The target was a phage protein, or possibly one domain of it, with this sequence: MIELVIKQFLDSHLSVPSFLERPAESPDRFVLLEKTGGAKSNYLPSSTFAFQSYAESMYEAAKLNEELKEAVEDMIVLDEISGIKLNSDYNYTDTTTKEYRYQAVFDINHY

The starting design was a helical minibinder of 69 residues: DSLSEFSEEERALIEAAPELDVPEVYAVLNLIYRALPDYPEEDQERLRAIIAIYKARYRQLKRERRAAQ

The two are predicted to dock like this:
Amino acid sequence: MIELVIKQFLDSHLSVPSFLERPAESPDRFVLLEKTGGAKSNYLPSSTFAFQSYAESMYEAAKLNEELKEAVEDMIVLDEISGIKLNSDYNYTDTTTKEYRYQAVFDINHY
Amino acid sequence: DSLSEFSEEERALIEAAPELDVPEVYAVLNLIYRALPDYPEEDQERLRAIIAIYKARYRQLKRERRAAQ
Repeated sequence: MIELVIKQFLDSHLSVPSFLERPAESPDRFVLLEKTGGAKSNYLPSSTFAFQSYAESMYEAAKLNEELKEAVEDMIVLDEISGIKLNSDYNYTDTTTKEYRYQAVFDINHY
Repeated sequence: DSLSEFSEEERALIEAAPELDVPEVYAVLNLIYRALPDYPEEDQERLRAIIAIYKARYRQLKRERRAAQ
């Protein structure tokens, strides 16, 4: 399952833990990844993933987002991956809850 | 001669790999992957060999950058 491949790679390449679901008790700095869409109209699956980088401040979330994006692009070396393209990234902070986070959205082709 | 099996364009990619930096290697990998399903299986085998060369170059460049930091 491609989600697990991505999580395992991120866990070995990021300075913070990564999760597929929001944990009940989350650390101050972490990444959450979610598959937001996919195309299965042929033999080459394509998935859209949203990666959220959470940190203690807007600046720290932005820094984590840069680290996250580099790690995701480095997945191009994996046998499971057949393409990686950044769609967009942006500040995704909820100022009401003071959840400082950035979101990066990638299109990932995989086997 | 293993290169005799490759087209002129494929050989050019193989010979270029040692001269490219991370952005170019990344772009070539994505380009080949995007095109790969449109090729016959025999041609796909050659393209996967080129992919392996570019992945090795990518890994080498990343190791070198970490060592320089």

The site ran from a target helix carrying Glu70, Glu73, Asp74, Ile76 and Val77, through a loop containing Leu78, Asp79 and Ile81, into a strand from Ser82 to Lys85, with Leu44 and Tyr111 nearby. The binder faced it with its second and third helices. All structures and outcomes here were predicted by a structural model, so they are plausible but untested by experiment. Each round edited the parent, meaning the best design so far.

Round 1 changed binder tyrosine 33 to glutamine in the second helix, where the ring had rested against target Ser82. With this edit, binding was predicted to be far better, and the variant became the parent. The smaller, more flexible glutamine touched the same serine, so the contacts did not explain the gain.

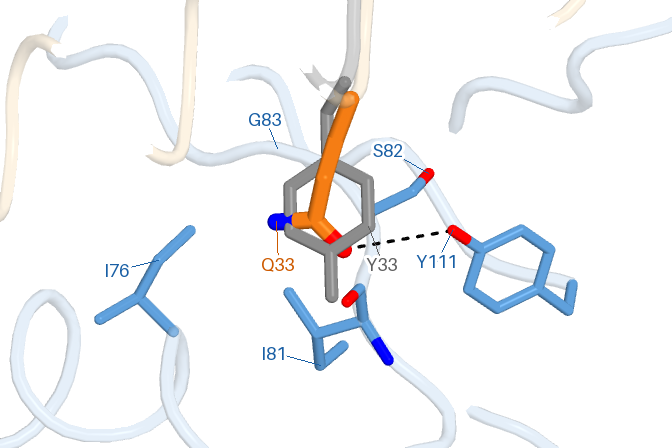
Tyrosine 33 to glutamine beside target Ile76, Ile81 and Ser82, with the old side chain gray, the new one orange and target residues blue. In every panel, a dashed line is a polar contact in that particular model; the discussion ignores those that don't recur across predictions.

Round 2 changed glutamate 24 to lysine, glutamine 33 to arginine and lysine 62 to arginine. In the second helix, Glu24 had made no lasting contact and Gln33 had touched target Ser82; in the third, Lys62 had formed salt bridges with target Glu70 and Asp74. Predicted affinity trailed the parent's by a wide margin. Arg33 hydrogen-bonded to the target backbone at Ile76, Leu78 and Ile81, and Arg62 kept both bridges, but binder Tyr26 lost its bond to target Ile84. The new bonds may have come at the cost of a shifted fit.

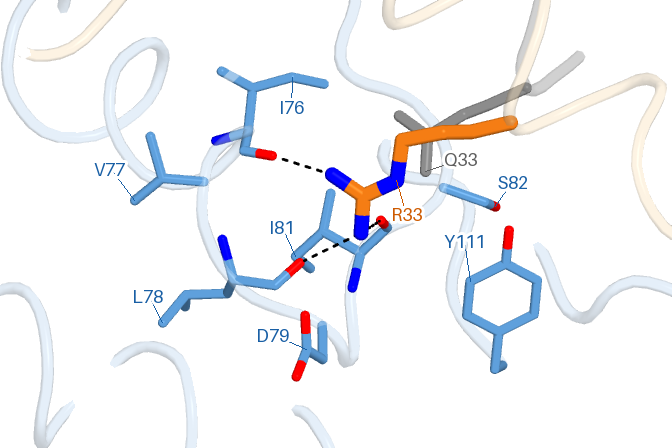
Glutamine 33 to arginine near target Ile76, Leu78, Ile81 and Ser82.

Round 3 changed tyrosine 26 to arginine. This second-helix tyrosine had lain against target Glu73 and Ile76 and hydrogen-bonded to the backbone of Ile84. Carrying arginine, the binder was expected to bind far worse than the parent. Arg26 formed a salt bridge with Glu73 but reached neither isoleucine, suggesting that a charge pair could not replace the ring's packing.

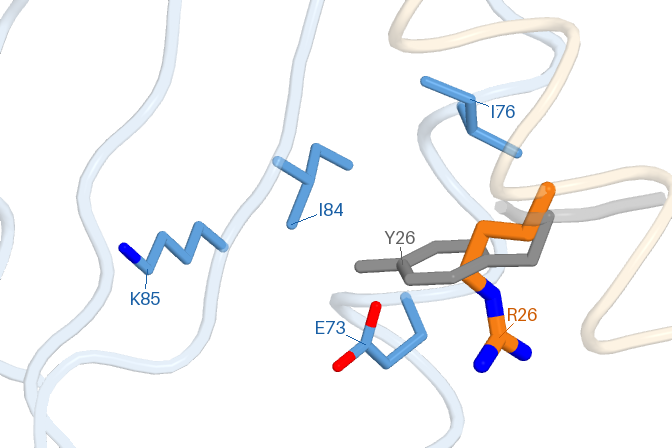
Tyrosine 26 to arginine beside target Glu73, Ile76 and Ile84.

Round 4 changed tyrosine 26 to histidine, asparagine 30 to arginine and glutamine 33 to arginine, all along the second helix. Tyr26 and Asn30 had both bonded to the backbone of target Ile84, while Gln33 had met Ser82. Predicted binding was much poorer. The binder could no longer be placed reliably, leaving no contacts to interpret, though two long arginines may have crowded the target strand.

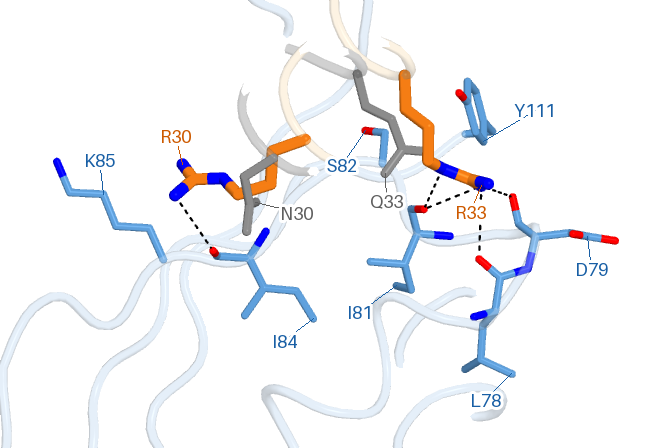
Glutamine 33 to arginine and asparagine 30 to arginine near target Ile81, Ser82 and Ile84.

Round 5 changed asparagine 30 to arginine, glutamine 33 to tyrosine and lysine 62 to arginine. The old residues had engaged, respectively, target Ile84, Ser82 and the acidic pair Glu70 and Asp74. Computed affinity fell far short of the parent's, and the binding position was again uncertain. Arg30 was shared with round 4, which cast suspicion on it, but it was never tried alone.

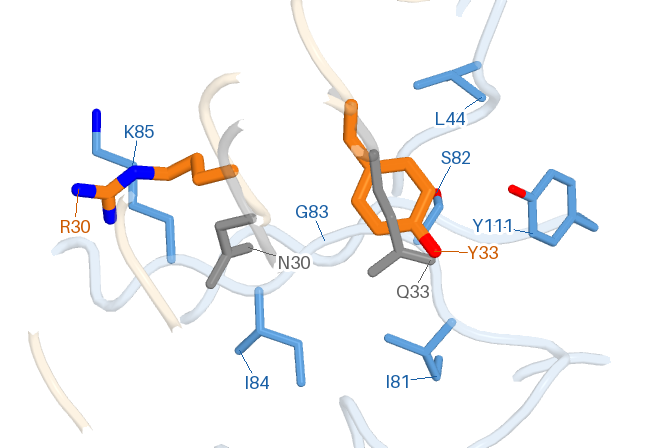
Glutamine 33 to tyrosine and asparagine 30 to arginine beside target Ser82, Gly83 and Ile84.

Round 6 changed lysine 55 to glycine in the third helix. The lysine had leaned on target Val77 and hydrogen-bonded to the backbone of Leu78. This variant was predicted to bind far worse than the parent, and no dependable arrangement of the complex emerged. Glycine removes the side chain and also tends to destabilize helices, so either effect could have contributed.

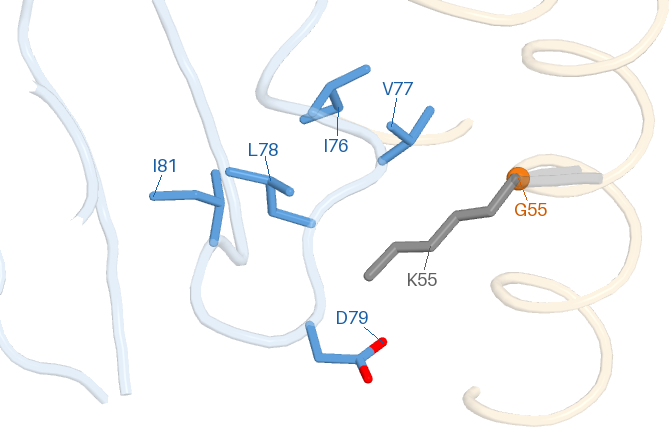
Lysine 55 to glycine near target Val77, Leu78 and Asp79.

Round 7 changed glutamine 33 to threonine and tyrosine 58 to leucine. Gln33 had touched target Ser82, while Tyr58, in the third helix, had covered target Asp74, Ile76 and Val77 and hydrogen-bonded to Asp74. With both edits, binding was expected to be much poorer. The binder's placement became unclear. Leucine may have covered too little of the patch, and threonine, which branches close to the backbone, may have suited the helix poorly.

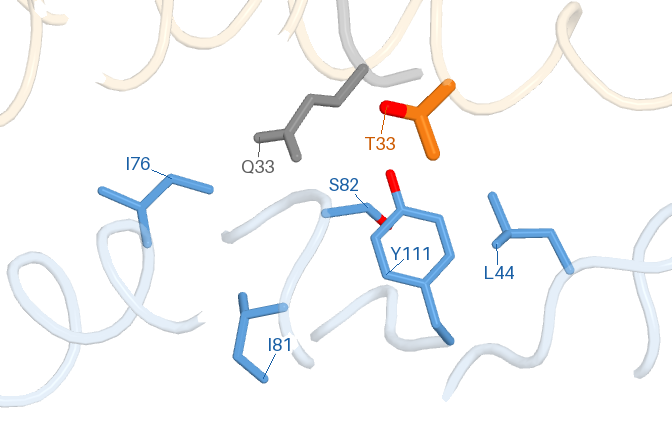
Glutamine 33 to threonine beside target Ile76, Ile81 and Ser82.

Round 8 changed aspartate 38 to alanine in the second helix and alanine 52 to glutamate in the third. Neither old residue had consistently touched the target. Predicted affinity exceeded the parent's, and both edits were carried forward. Ala38 made no steady contact, and Glu52 sat near target Asp79, where like charges would ordinarily repel. Binder Lys55 gained a salt bridge with Asp79, but it had also done so in rounds 2 and 3, so the contacts offered no clear explanation.

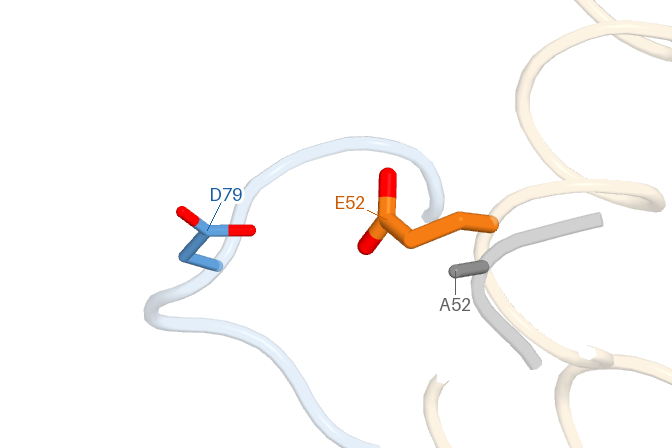
Alanine 52 to glutamate near target Asp79.

Round 9 changed alanine 16 to histidine and tyrosine 26 to histidine. Ala16, in the first helix, had no regular target partner, whereas Tyr26 had engaged target Glu73, Ile76 and Ile84. The variant was modelled to bind about as well as the parent, which was retained. His16 stayed out of the interface. His26 lost the Ile84 bond but lay against Glu73 and Ile76 and hydrogen-bonded to Glu73. A polar ring apparently preserved the packing that arginine had not.

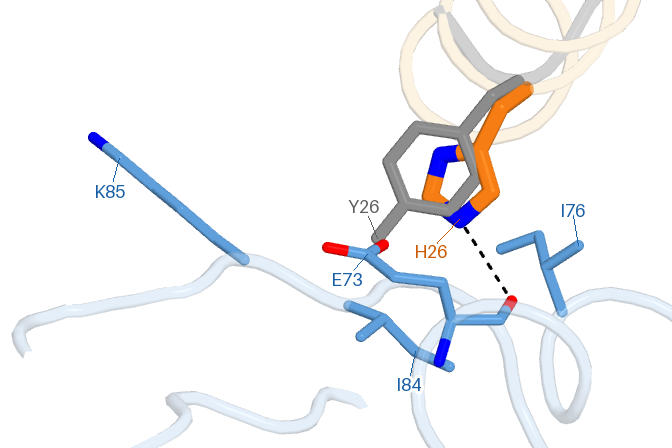
Tyrosine 26 to histidine beside target Glu73, Ile76 and Ile84.

Round 10 changed aspartate 1 to methionine, glutamine 33 to tyrosine and alanine 38 to aspartate. Of the old residues, only Gln33 had held a steady contact, with target Ser82. Binding was predicted to be better, and this variant became the parent. Met1, at the chain's tip, and Asp38 found no lasting partners, while binder Arg34 lost contacts with target Leu44 and Asn109. Tyr33 now touched target Ile76 as well as Ser82 and bonded to the backbone of Ile81. The tyrosine replaced in round 1 had touched only Ser82, so its value may have depended on how it was seated, although these three edits were not separated.

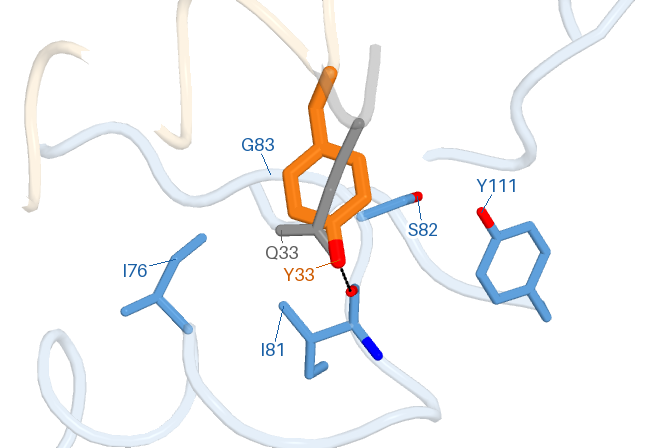
Glutamine 33 to tyrosine beside target Ile76, Ile81 and Ser82.

Round 11 changed proline 37 to aspartate and tyrosine 58 to phenylalanine. Pro37, in the second helix, had grazed target Leu44, and Tyr58 had both packed against the target helix and bonded to Asp74. Computed affinity lagged far behind the parent's. Asp37 met target Asn42, while Phe58 kept the ring's packing without the hydrogen bond. The missing hydroxyl was a plausible cause, but so was replacing a rigid proline with a charged residue.

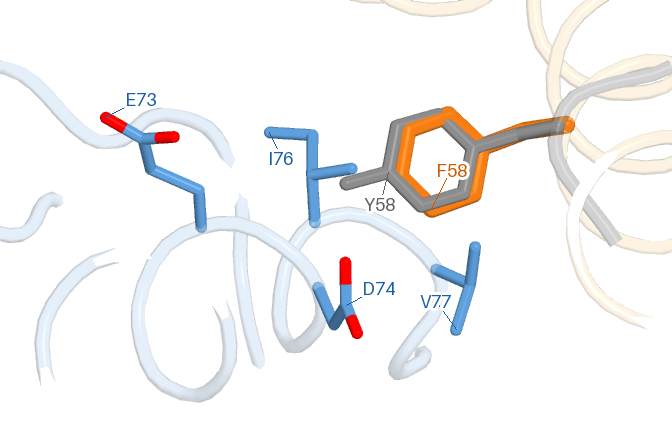
Tyrosine 58 to phenylalanine beside target Asp74, Ile76 and Val77.

Round 12 changed arginine 59 to aspartate and lysine 62 to alanine in the third helix. Arg59 had rested on target Val77 and bonded to its backbone, and Lys62 had paired with target Glu70 and Asp74. The binder was expected to bind far worse than the parent, and its position could not be established. Removing two positive charges and adding a negative one probably clashed with this acidic surface.

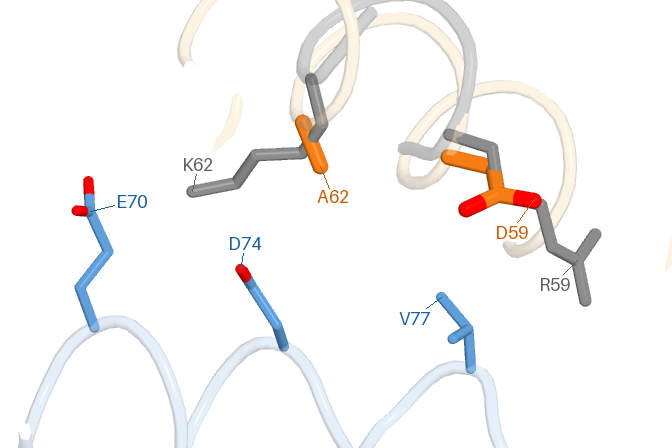
Lysine 62 to alanine and arginine 59 to aspartate near target Glu70, Asp74 and Val77.

Round 13 changed only arginine 59 to isoleucine, again at the contact with target Val77. Predicted binding was comparable, and the parent stayed. Ile59 still touched the valine without the hydrogen bond, suggesting that nonpolar contact could suffice here and that a positive charge was dispensable.

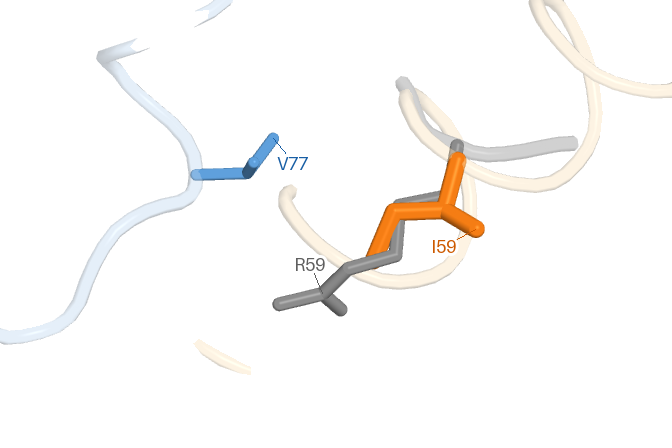
Arginine 59 to isoleucine beside target Val77.

Round 14 changed tyrosine 58 to valine and lysine 62 to arginine. Both old residues had engaged target Asp74, with the tyrosine also covering Ile76 and Val77 and the lysine reaching Glu70. Modelled affinity dropped far below the parent's, with no trustworthy binding geometry. Valine was probably too short to stand in for the ring, though arginine may have added to the loss.

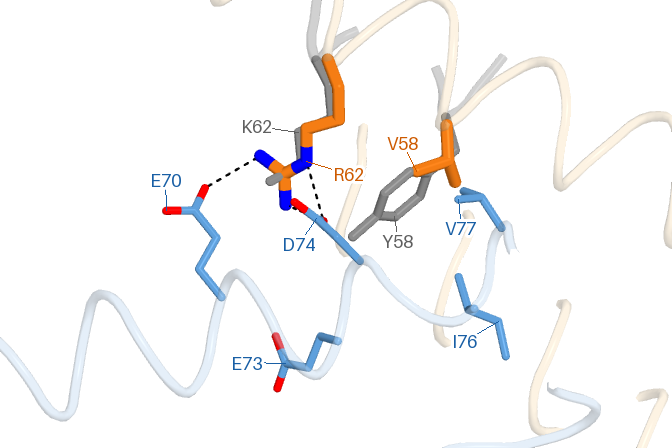
Tyrosine 58 to valine and lysine 62 to arginine near target Glu70, Asp74, Ile76 and Val77.

Round 15 changed leucine 29 to histidine, tyrosine 33 to glutamate and lysine 62 to histidine. Leu29 and Tyr33 had both pressed against target Ile76 from the second helix, and Lys62 had bridged the target's acidic pair. The variant was predicted to bind far worse than the parent and could not be placed with confidence. More polar groups beside the isoleucine, and a mostly neutral histidine facing the acids, could each have hurt.

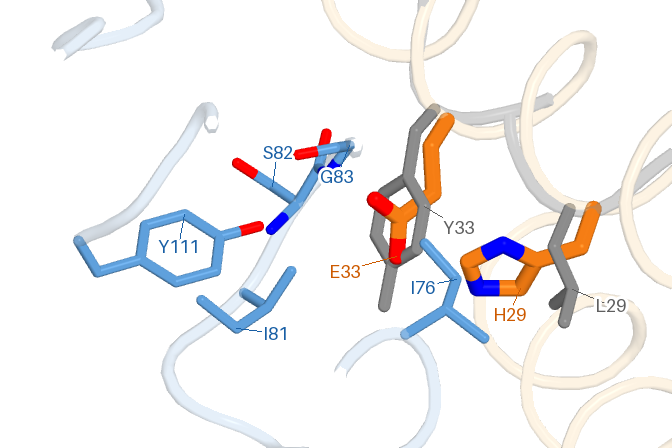
Tyrosine 33 to glutamate and leucine 29 to histidine, laid onto the parent's pose near target Ile76, Ile81 and Ser82.

Round 16 changed lysine 62 to arginine alone, at the salt bridges with target Glu70 and Asp74. Predicted affinity trailed that of the parent, which was kept. Arg62 preserved both bridges and lay against both acids, so the contacts did not account for the decline. The same edit may have contributed to the larger losses in rounds 2, 5 and 14.

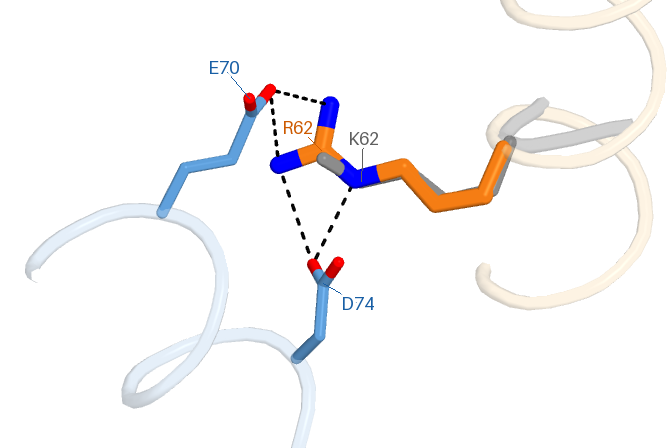
Lysine 62 to arginine beside target Glu70 and Asp74.

The best design overall was the variant from round 10: MSLSEFSEEERALIEAAPELDVPEVYAVLNLIYRALPDYPEEDQERLRAIIEIYKARYRQLKRERRAAQ

It was predicted to bind far better than the start, with a confidently modelled interface. Because positions 33 and 38 had returned to their starting residues, only aspartate 1 to methionine and alanine 52 to glutamate remained. Neither made an evidently favorable contact, so their effect may have been indirect. Binder Tyr33 was more fully engaged than at the start, and binder Arg65 formed a salt bridge with target Glu70.

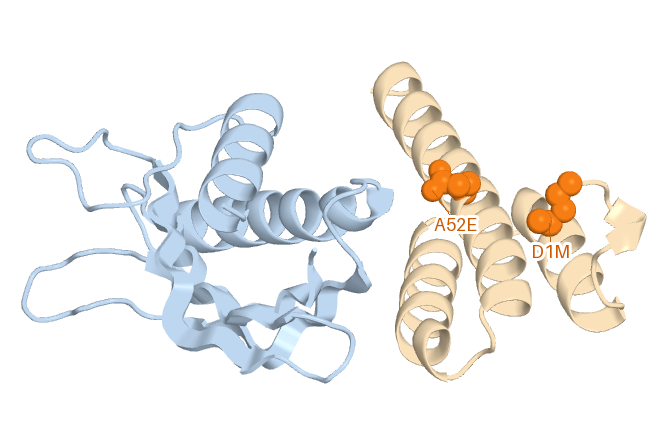
The whole final complex, with the target pale blue, the binder pale orange and side chains that differ from the start as orange spheres.

Taken together, the predictions favored a binder that covered target Ile76 and Val77, hydrogen-bonded to the neighboring backbone and met the target's acids with positive charges. On the binder's second helix, that meant a polar ring at 26, either tyrosine or histidine, along with Leu29 and Asn30, although those two were edited only in combinations. Position 33 suited glutamine or tyrosine, depending on the surrounding design. On the third helix, the predictions favored Lys55 beside target Val77 and Asp79, Tyr58 across the hydrophobic patch, arginine or isoleucine at 59, and lysine over arginine at 62. They argued most directly against arginine at 26 and glycine at 55. With less certainty, because the edits came in groups, they also disfavored arginine at 30 or 33, replacing Tyr58, acidic residues at 33, 37 or 59, and removing the charge at 62.